Side-chain substitutions in a minibinder against RidA

Target, the enamine deaminase RidA from Alphaproteobacteria: MTRTLISSGSPFEKQVGYSRAVVDGDWAFVAGTTGYDPETRVMPDSAAEQARNALGVIERALDEAGFAMADIVRATYYFTDAAYWDEVGPVLGEIFGEIRPAATALIAGLIKPEMKVEIEVTAKRR

Starting minibinder, 65 residues: GLSIAQQFRLNLDKFLAEVERAGKDKPLKKKIIAVDEDGNEWLFVFEYNPKTDIVYAKMELIKRR

Predicted starting complex, target first:
């Protein structure tokens, strides 16, 4: 089965060996995504705004891969502090209230100190 | 409405079909310049590697309006 690697064009993808998304058959695996504004590359201070930015980037990657947000069946949320889970929850409810992917949330360090949330999703075509 | 993501997906589907029609036994490459709804220019790059059976698909903003 042919596998498709979706690239955002970042040279970091090649240097460390990752893709924006990987499509294999009816599945799309989207790389963990943090909350940088996709236009300005600025990380907002608000964990809620970071989550909105990350979900927007994920949605674009899925559209590029031929999937929709409604195809998301698995989501993993990485927070640097439990308070951010409480802050981000309403954003997740707004976006995923009907989709309801199987989800995991956990507390973990992220690569840069300004990162408060990272979101990782898997989608499957119906 | 053809967003840049929809344009990319349509061209990727065409490239995947071309890979299948060619028999998956040789490298293929294609580059396309596309324009989004705001007038920004994007480069689409599609590449097929027969040794790995992998398609690489990139879109890259190359000119802001």
């Amino acid at each position: 089965m042919t596998r498709t690697l979706i690239s955002s064009g970042s040279p970091f993808e090649k240097q460390v060996g990752y893709s924006r998304a990987v499509v294999d058959g009816d599945w799309a695996f989207v790389a963990g995504t943090t909350g940088y504004d996709p236009e300005t590359r600025v990380m907002p201070d608000s964990a809620a705004e970071q989550a909105r930015n990350a979900l927007g980037v994920i949605e674009r990657a899925l559209d590029e891969a031929g999937f929709a947000m409604a195809d998301i069946v698995r989501a993993t949320y990485y927070f640097t502090d439990a308070a951010y889970w409480d802050e981000v929850g309403p954003v997740l409810g707004e976006i995923f209230g009907e989709i309801r992917p199987a989800a995991t949330a956990l507390i973990a360090g992220l690569i840069k100190p300004e990162m408060k949330v990272e979101i990782e999703v898997t989608a499957k075509r119906r | 409405g053809l967003s840049i993501a929809q344009q990319f997906r349509l061209n990727l589907d065409k490239f995947l079909a071309e890979v299948e029609r060619a028999g998956k036994d040789k490298p293929l490459k294609k580059k396309i310049i596309a324009v989004d709804e705001d007038g920004n220019e994007w480069l689409f790059v599609f590449e097929y590697n027969p040794k790995t059976d992998i398609v690489y698909a990139k879109m890259e903003l190359i000119k802001r309006r």

The site centres on the target's N-terminal strand, Arg3 to Ser7, which pairs with the binder's third strand through backbone hydrogen bonds. The binder's first helix lies against target Thr4, Ile6, Glu64 and Gly66. All structures and binding effects here are inferred by computation, not observed. Each candidate is compared with the parent sequence, the best design up to that point, and all substitutions are in the binder.

What does A57L do in the binder's third strand?

Prediction: Modelled affinity decreases sharply. Ala57 pairs with the backbone of target Leu5 and Ser7, whereas the leucine candidate cannot be placed reliably on the target. There is probably too little room for a larger side chain.

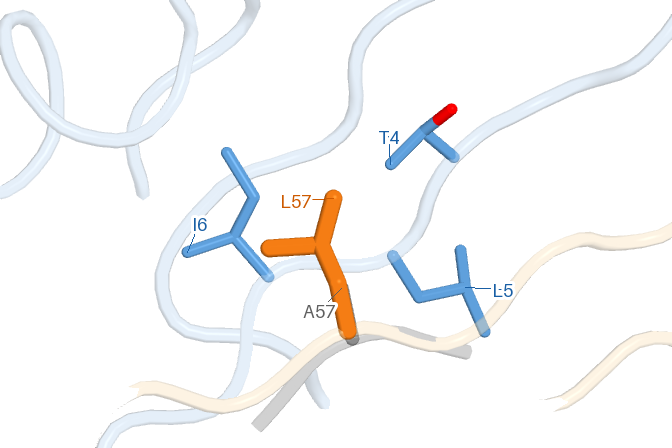
A57L beside target Thr4, Leu5 and Ile6, with the old side chain gray, the new one orange and target residues blue. In every panel, a dashed line is a polar contact in that particular model; the discussion ignores those that don't recur across predictions.

How does V55S, on the same strand, fare?

Prediction: It scores below the parent sequence. Val55 rests against target Thr2 and Thr4 while its backbone pairs with Arg3 and Leu5. With serine, the binding geometry becomes uncertain, suggesting that a polar side chain suits this spot poorly.

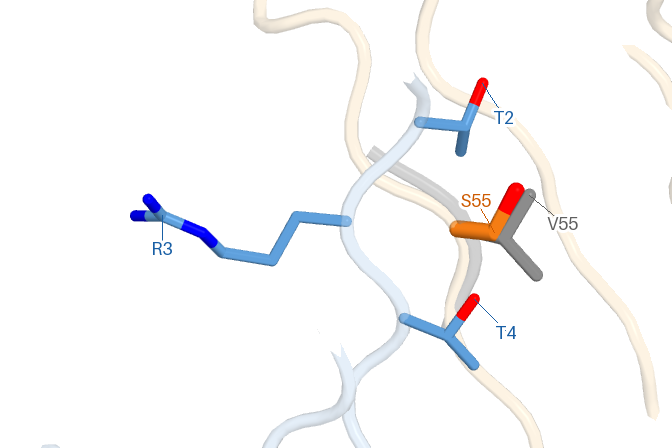
V55S with target Thr2, Arg3 and Thr4.

And if the substitution is V55A?

Prediction: Computed affinity is essentially unchanged, and Val55 stays. Alanine keeps the backbone pairing and the contact with target Thr4, while binder Tyr48 takes over packing against Thr2. Since alanine is tolerated, serine's drawback is more likely its hydroxyl than its small size.

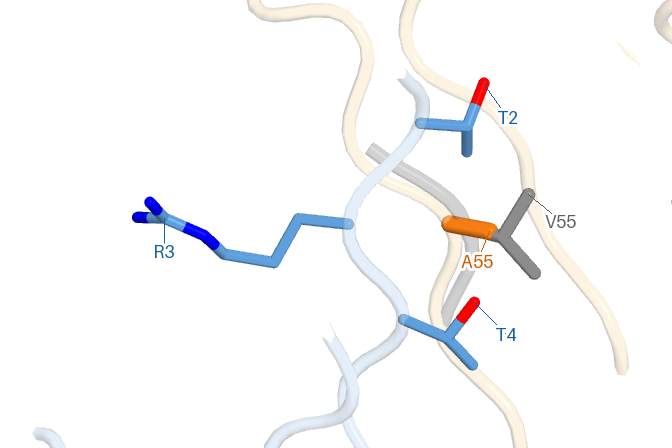
V55A with target Thr2, Arg3 and Thr4.

What follows from Y56E, one position along?

Prediction: Predicted affinity increases. Tyr56 lies against target Ser7 and hydrogen-bonds to it, while glutamate forms a salt bridge with target Lys14. The charge pair appears to outweigh both the tyrosine contacts and a lost contact between binder Lys58 and target Gly9. Glu56 is carried forward.

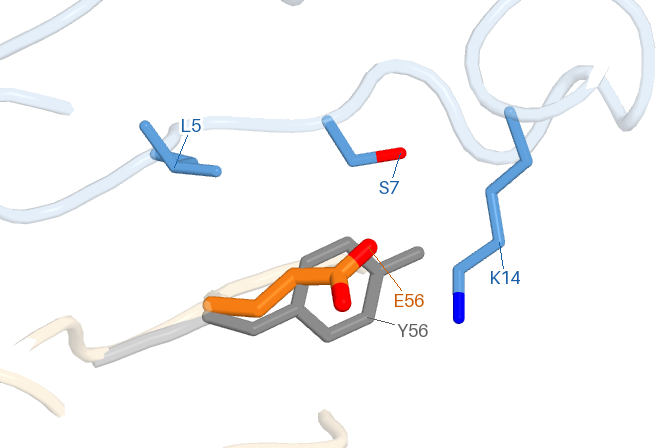
Y56E with target Leu5, Ser7 and Lys14.

How does E20M+V55L+E56D compare?

Prediction: The candidate scores below the parent sequence. Asp56 keeps the negative charge but loses the bridge to target Lys14, plausibly because it is shorter. Leu55 and, in the first helix, Met20 both lose touch with target Thr2. Binder Phe8 gains contact with target Ile6 and binder Met59 a backbone bond to target Ser7, but these do not compensate. No single substitution can be blamed.

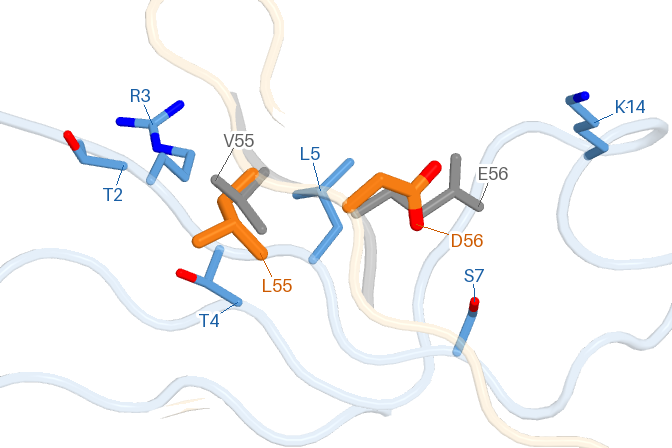
V55L+E56D with target Thr2, Thr4, Leu5, Ser7 and Lys14.

What is the effect of Y48N in the second strand?

Prediction: Expected affinity decreases. Tyr48 only grazes target Thr2, yet with asparagine both that contact and the hydrogen bond from binder Lys24 to Thr2 disappear. The ring may help organize this end of the interface.

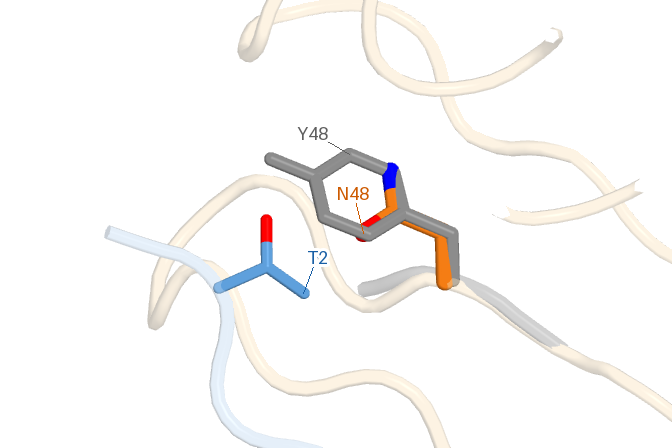
Y48N with target Thr2.

What happens with E56F?

Prediction: Modelled affinity decreases. Phenylalanine leans on target Ser7, and binder Lys58 regains target Gly9, much as with the original tyrosine. The salt bridge is gone, however, which supports the idea that target Lys14 is better served by an acidic partner than by a ring.

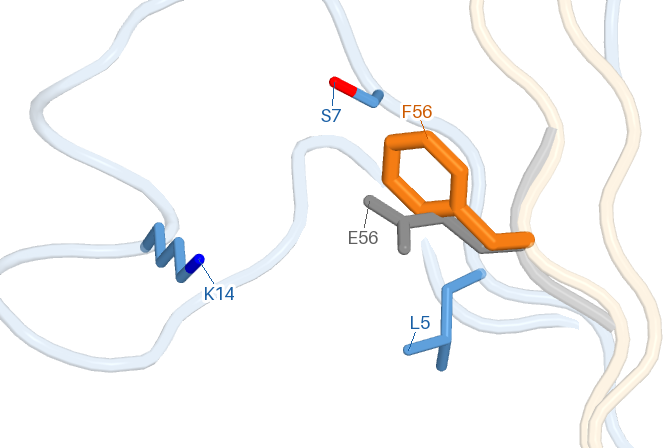
E56F with target Leu5, Ser7 and Lys14.

Where does F8R+K24I+I54V rank?

Prediction: It scores far below the parent sequence. In the helix, Arg8 adds a salt bridge with target Glu64 and a hydrogen bond to the Ser7 backbone. Loop residue Ile24 cannot make lysine's hydrogen bond to target Thr2, while Val54 keeps the strand's contact with target Leu5. The lost bond or the removal of a hydrophobic ring could be costly, but the effects cannot be separated.

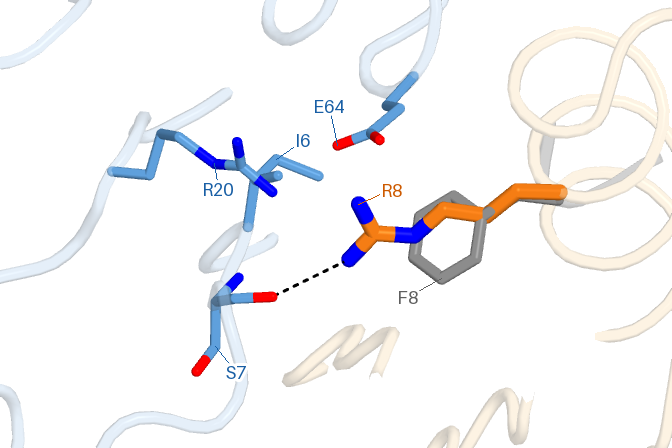
F8R with target Ile6, Ser7, Arg20 and Glu64.

How does the third strand respond to V55N+A57F+K58N?

Prediction: Predicted affinity decreases steeply. No dependable bound arrangement emerges to replace the parent's strand pairing and the contact of Lys58 with target Ser7. A polar residue at 55 and a bulky one at 57 echo earlier unfavorable substitutions, so either may contribute.

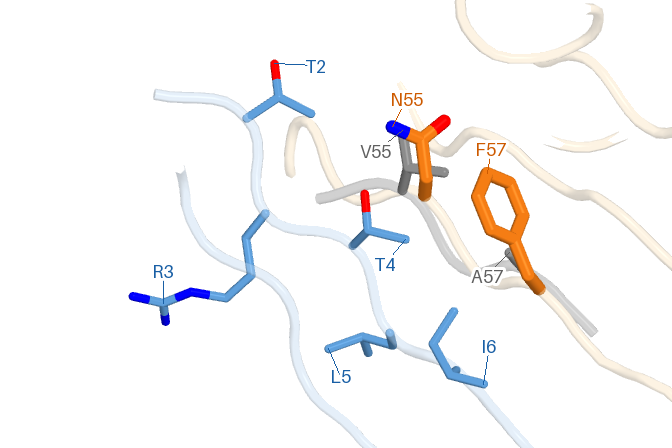
V55N+A57F with target Thr2 through Ile6.

What about V55Y+E56W+K58G?

Prediction: This combination scores below the parent sequence. Tyr55 preserves valine's contacts, but Trp56 exchanges the bridge to target Lys14 for packing against Leu5 and Ser7, and Gly58 hardly reaches Ser7. Although binder Ile54 gains target Arg3, binder Lys24 and Asp53 lose contacts with target Thr2. The added aromatic surface apparently does not repay these losses.

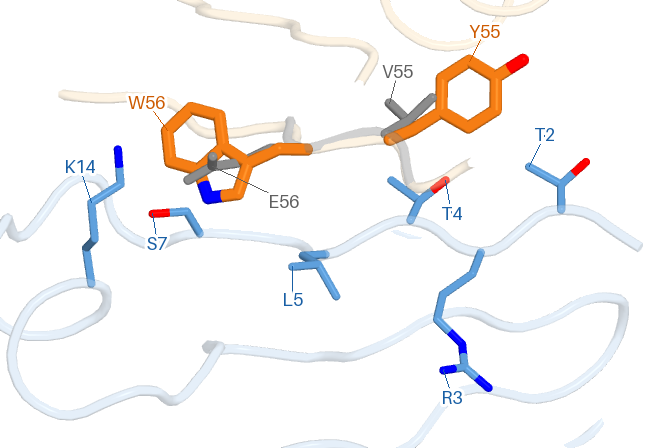
V55Y+E56W with target Thr2, Thr4, Leu5, Ser7 and Lys14.

What comes of R9H+V45T+M59R?

Prediction: Computed affinity increases, and all three substitutions enter the parent sequence. Arg59 keeps methionine's contact with target Glu64 and adds a salt bridge to it. His9, in the helix, touches target Glu64 as well as Gly66, which Arg9 already reaches. Position 45 in the second strand has no lasting target contact with either side chain. Closer engagement of Glu64 is a plausible cause, though no substitution is tested alone.

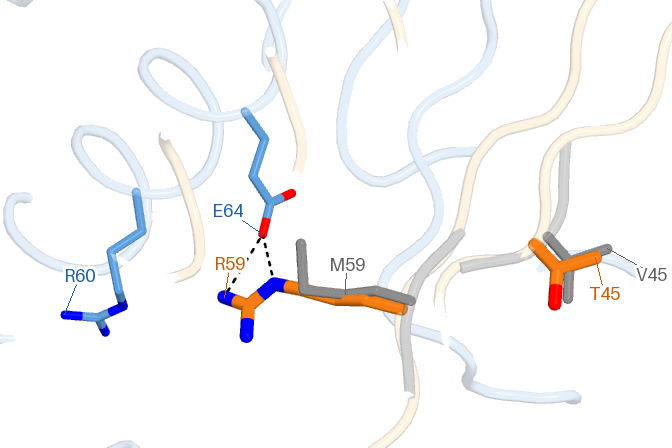
V45T+M59R with target Arg60 and Glu64.

How does H9R+A22E+E56Y perform?

Prediction: It scores below the parent sequence. Arg9 retains histidine's contacts with target Glu64 and Gly66, and helix position 22 stays off the interface. Tyr56 returns to target Ser7 and gives up Lys14, a likely cost given the earlier comparison with glutamate. Binder Lys58 also regains target Gly9, while binder Ala5 loses a contact with target Asp63.

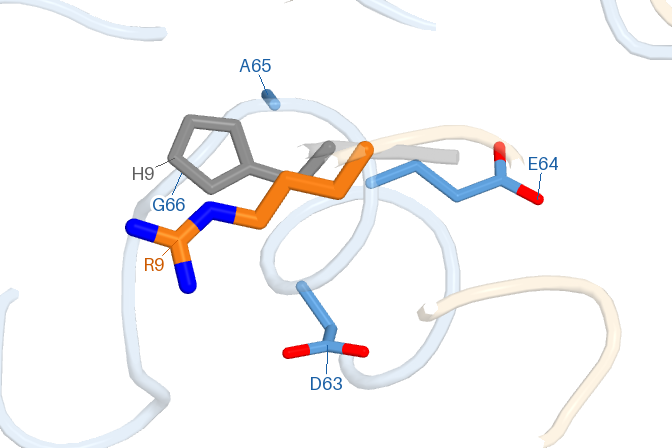
H9R with target Asp63 through Gly66.

What if the candidate is H9R+N11F+K58D?

Prediction: Expected affinity decreases. Arg9 again keeps its neighbors while binder Ala5 loses target Asp63, and helix position 11 remains out of contact. Asp58 still touches target Ser7, and both it and binder Arg59 gain hydrogen bonds to the target Gly9 backbone. Its negative charge sits near target Glu13, however, so repulsion may be part of the penalty.

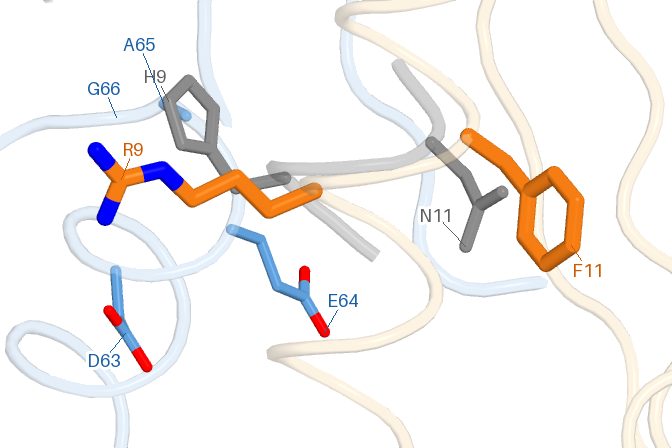
H9R+N11F with target Asp63 through Gly66.

What does R59S do on its own?

Prediction: It scores above the parent sequence and is kept. The salt bridge and packing with target Glu64 give way to a hydrogen bond, and Ser59 pairs its backbone with target Ser7. Binder Trp42 now meets target Arg60, and binder Lys58 meets target Gly9. A small polar side chain probably lets the chains settle closer and extends the strand pairing.

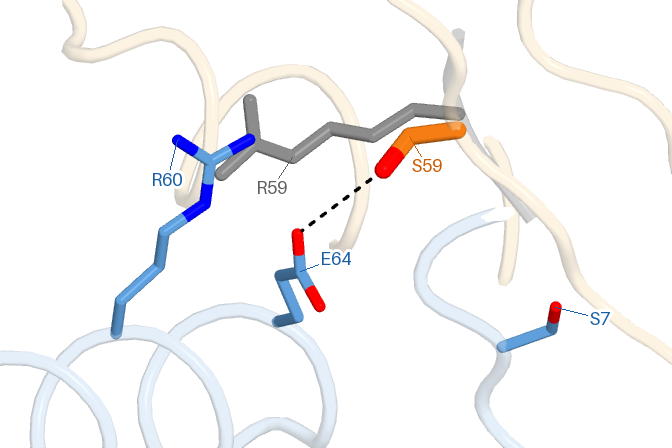
R59S with target Ser7, Arg60 and Glu64.

How does A5R, early in the helix, fare?

Prediction: Modelled affinity decreases. Ala5 fits against target Asp63 and Glu64. Arginine also reaches target Arg60, but the backbone bond between binder Ser59 and target Ser7 is lost. The longer side chain may disturb the close fit.

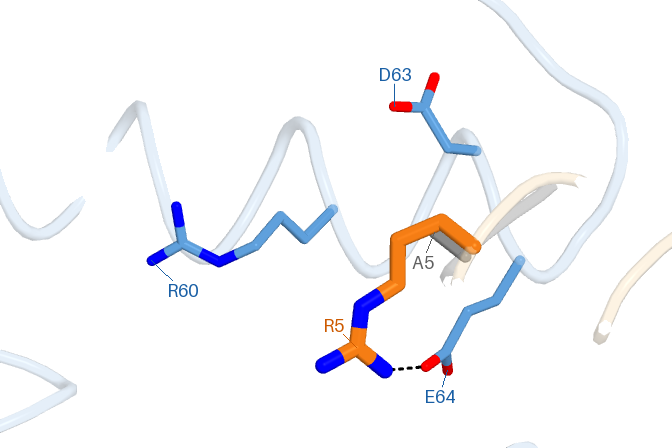
A5R with target Arg60, Asp63 and Glu64.

And the neighboring substitution, Q6E?

Prediction: The candidate scores about level with the parent sequence and is not adopted. Neither glutamine nor glutamate makes a persistent target contact here, which is consistent with the result.

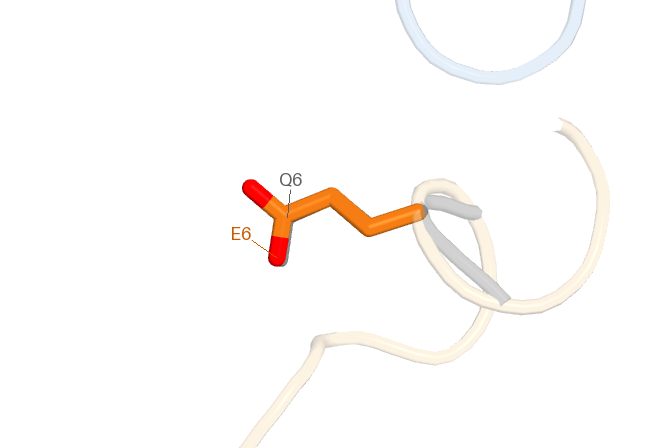
Q6E, with no target residue near enough to be drawn.

What is the effect of A5R+W42D+D53N?

Prediction: Predicted affinity decreases greatly. Arg5 forms a salt bridge with target Asp63 and touches Arg60, but Asp42 in the second strand loses most of tryptophan's contact with that arginine. Asn53 keeps most of aspartate's interactions, with a hydrogen bond shifting from the backbone of target Thr2 to Met1. Binder His9 and Ser59 both let go of target Glu64, and Ser59 unpairs from target Ser7. The drop exceeds that of A5R alone, suggesting that one or both of the other substitutions add to it.

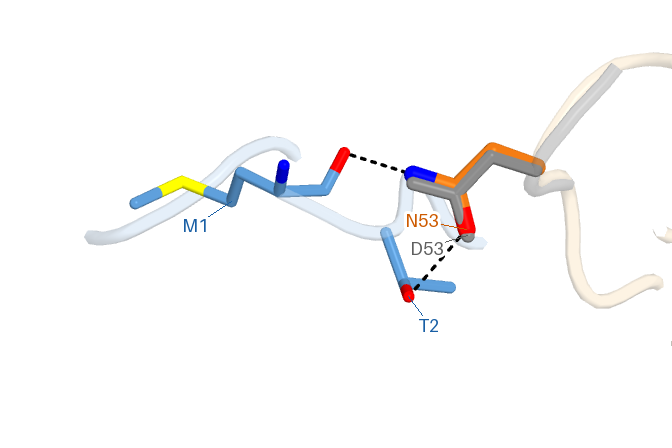
D53N with target Met1 and Thr2.

The best design carries R9H+V45T+Y56E+M59S relative to the start, scores far above it and has a confidently predicted interface.

Its sequence: GLSIAQQFHLNLDKFLAEVERAGKDKPLKKKIIAVDEDGNEWLFTFEYNPKTDIVEAKSELIKRR

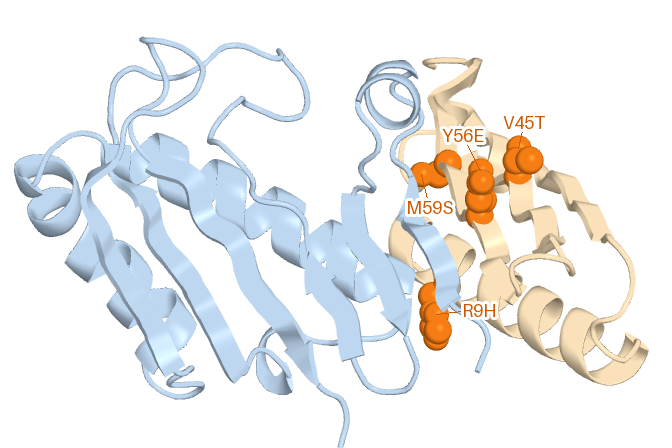
The final complex, with the target pale blue, the binder pale orange and side chains that differ from the start as orange spheres.

What does this target want from a binder? The predictions favor a strand, binder residues 53 to 59, paired closely with target Arg3 to Ser7. Along it they favor valine or alanine at 55, glutamate at 56 to reach target Lys14, a small alanine at 57, and serine at 59 to hydrogen-bond with target Glu64. Around the strand, the best model holds target Thr2 with polar Lys24 and Asp53, possibly supported by Tyr48, and lays Trp42 against target Arg60. From the binder's helix, a compact Ala5 and the rings of Phe8 and His9 surround target Glu64.

The predictions disfavor a polar residue at 55, an aromatic at 56, bulk at 5 or 57 and, less certainly, an acid at 58 near target Glu13. They also suggest that an extra salt bridge is a poor trade if it costs backbone pairing.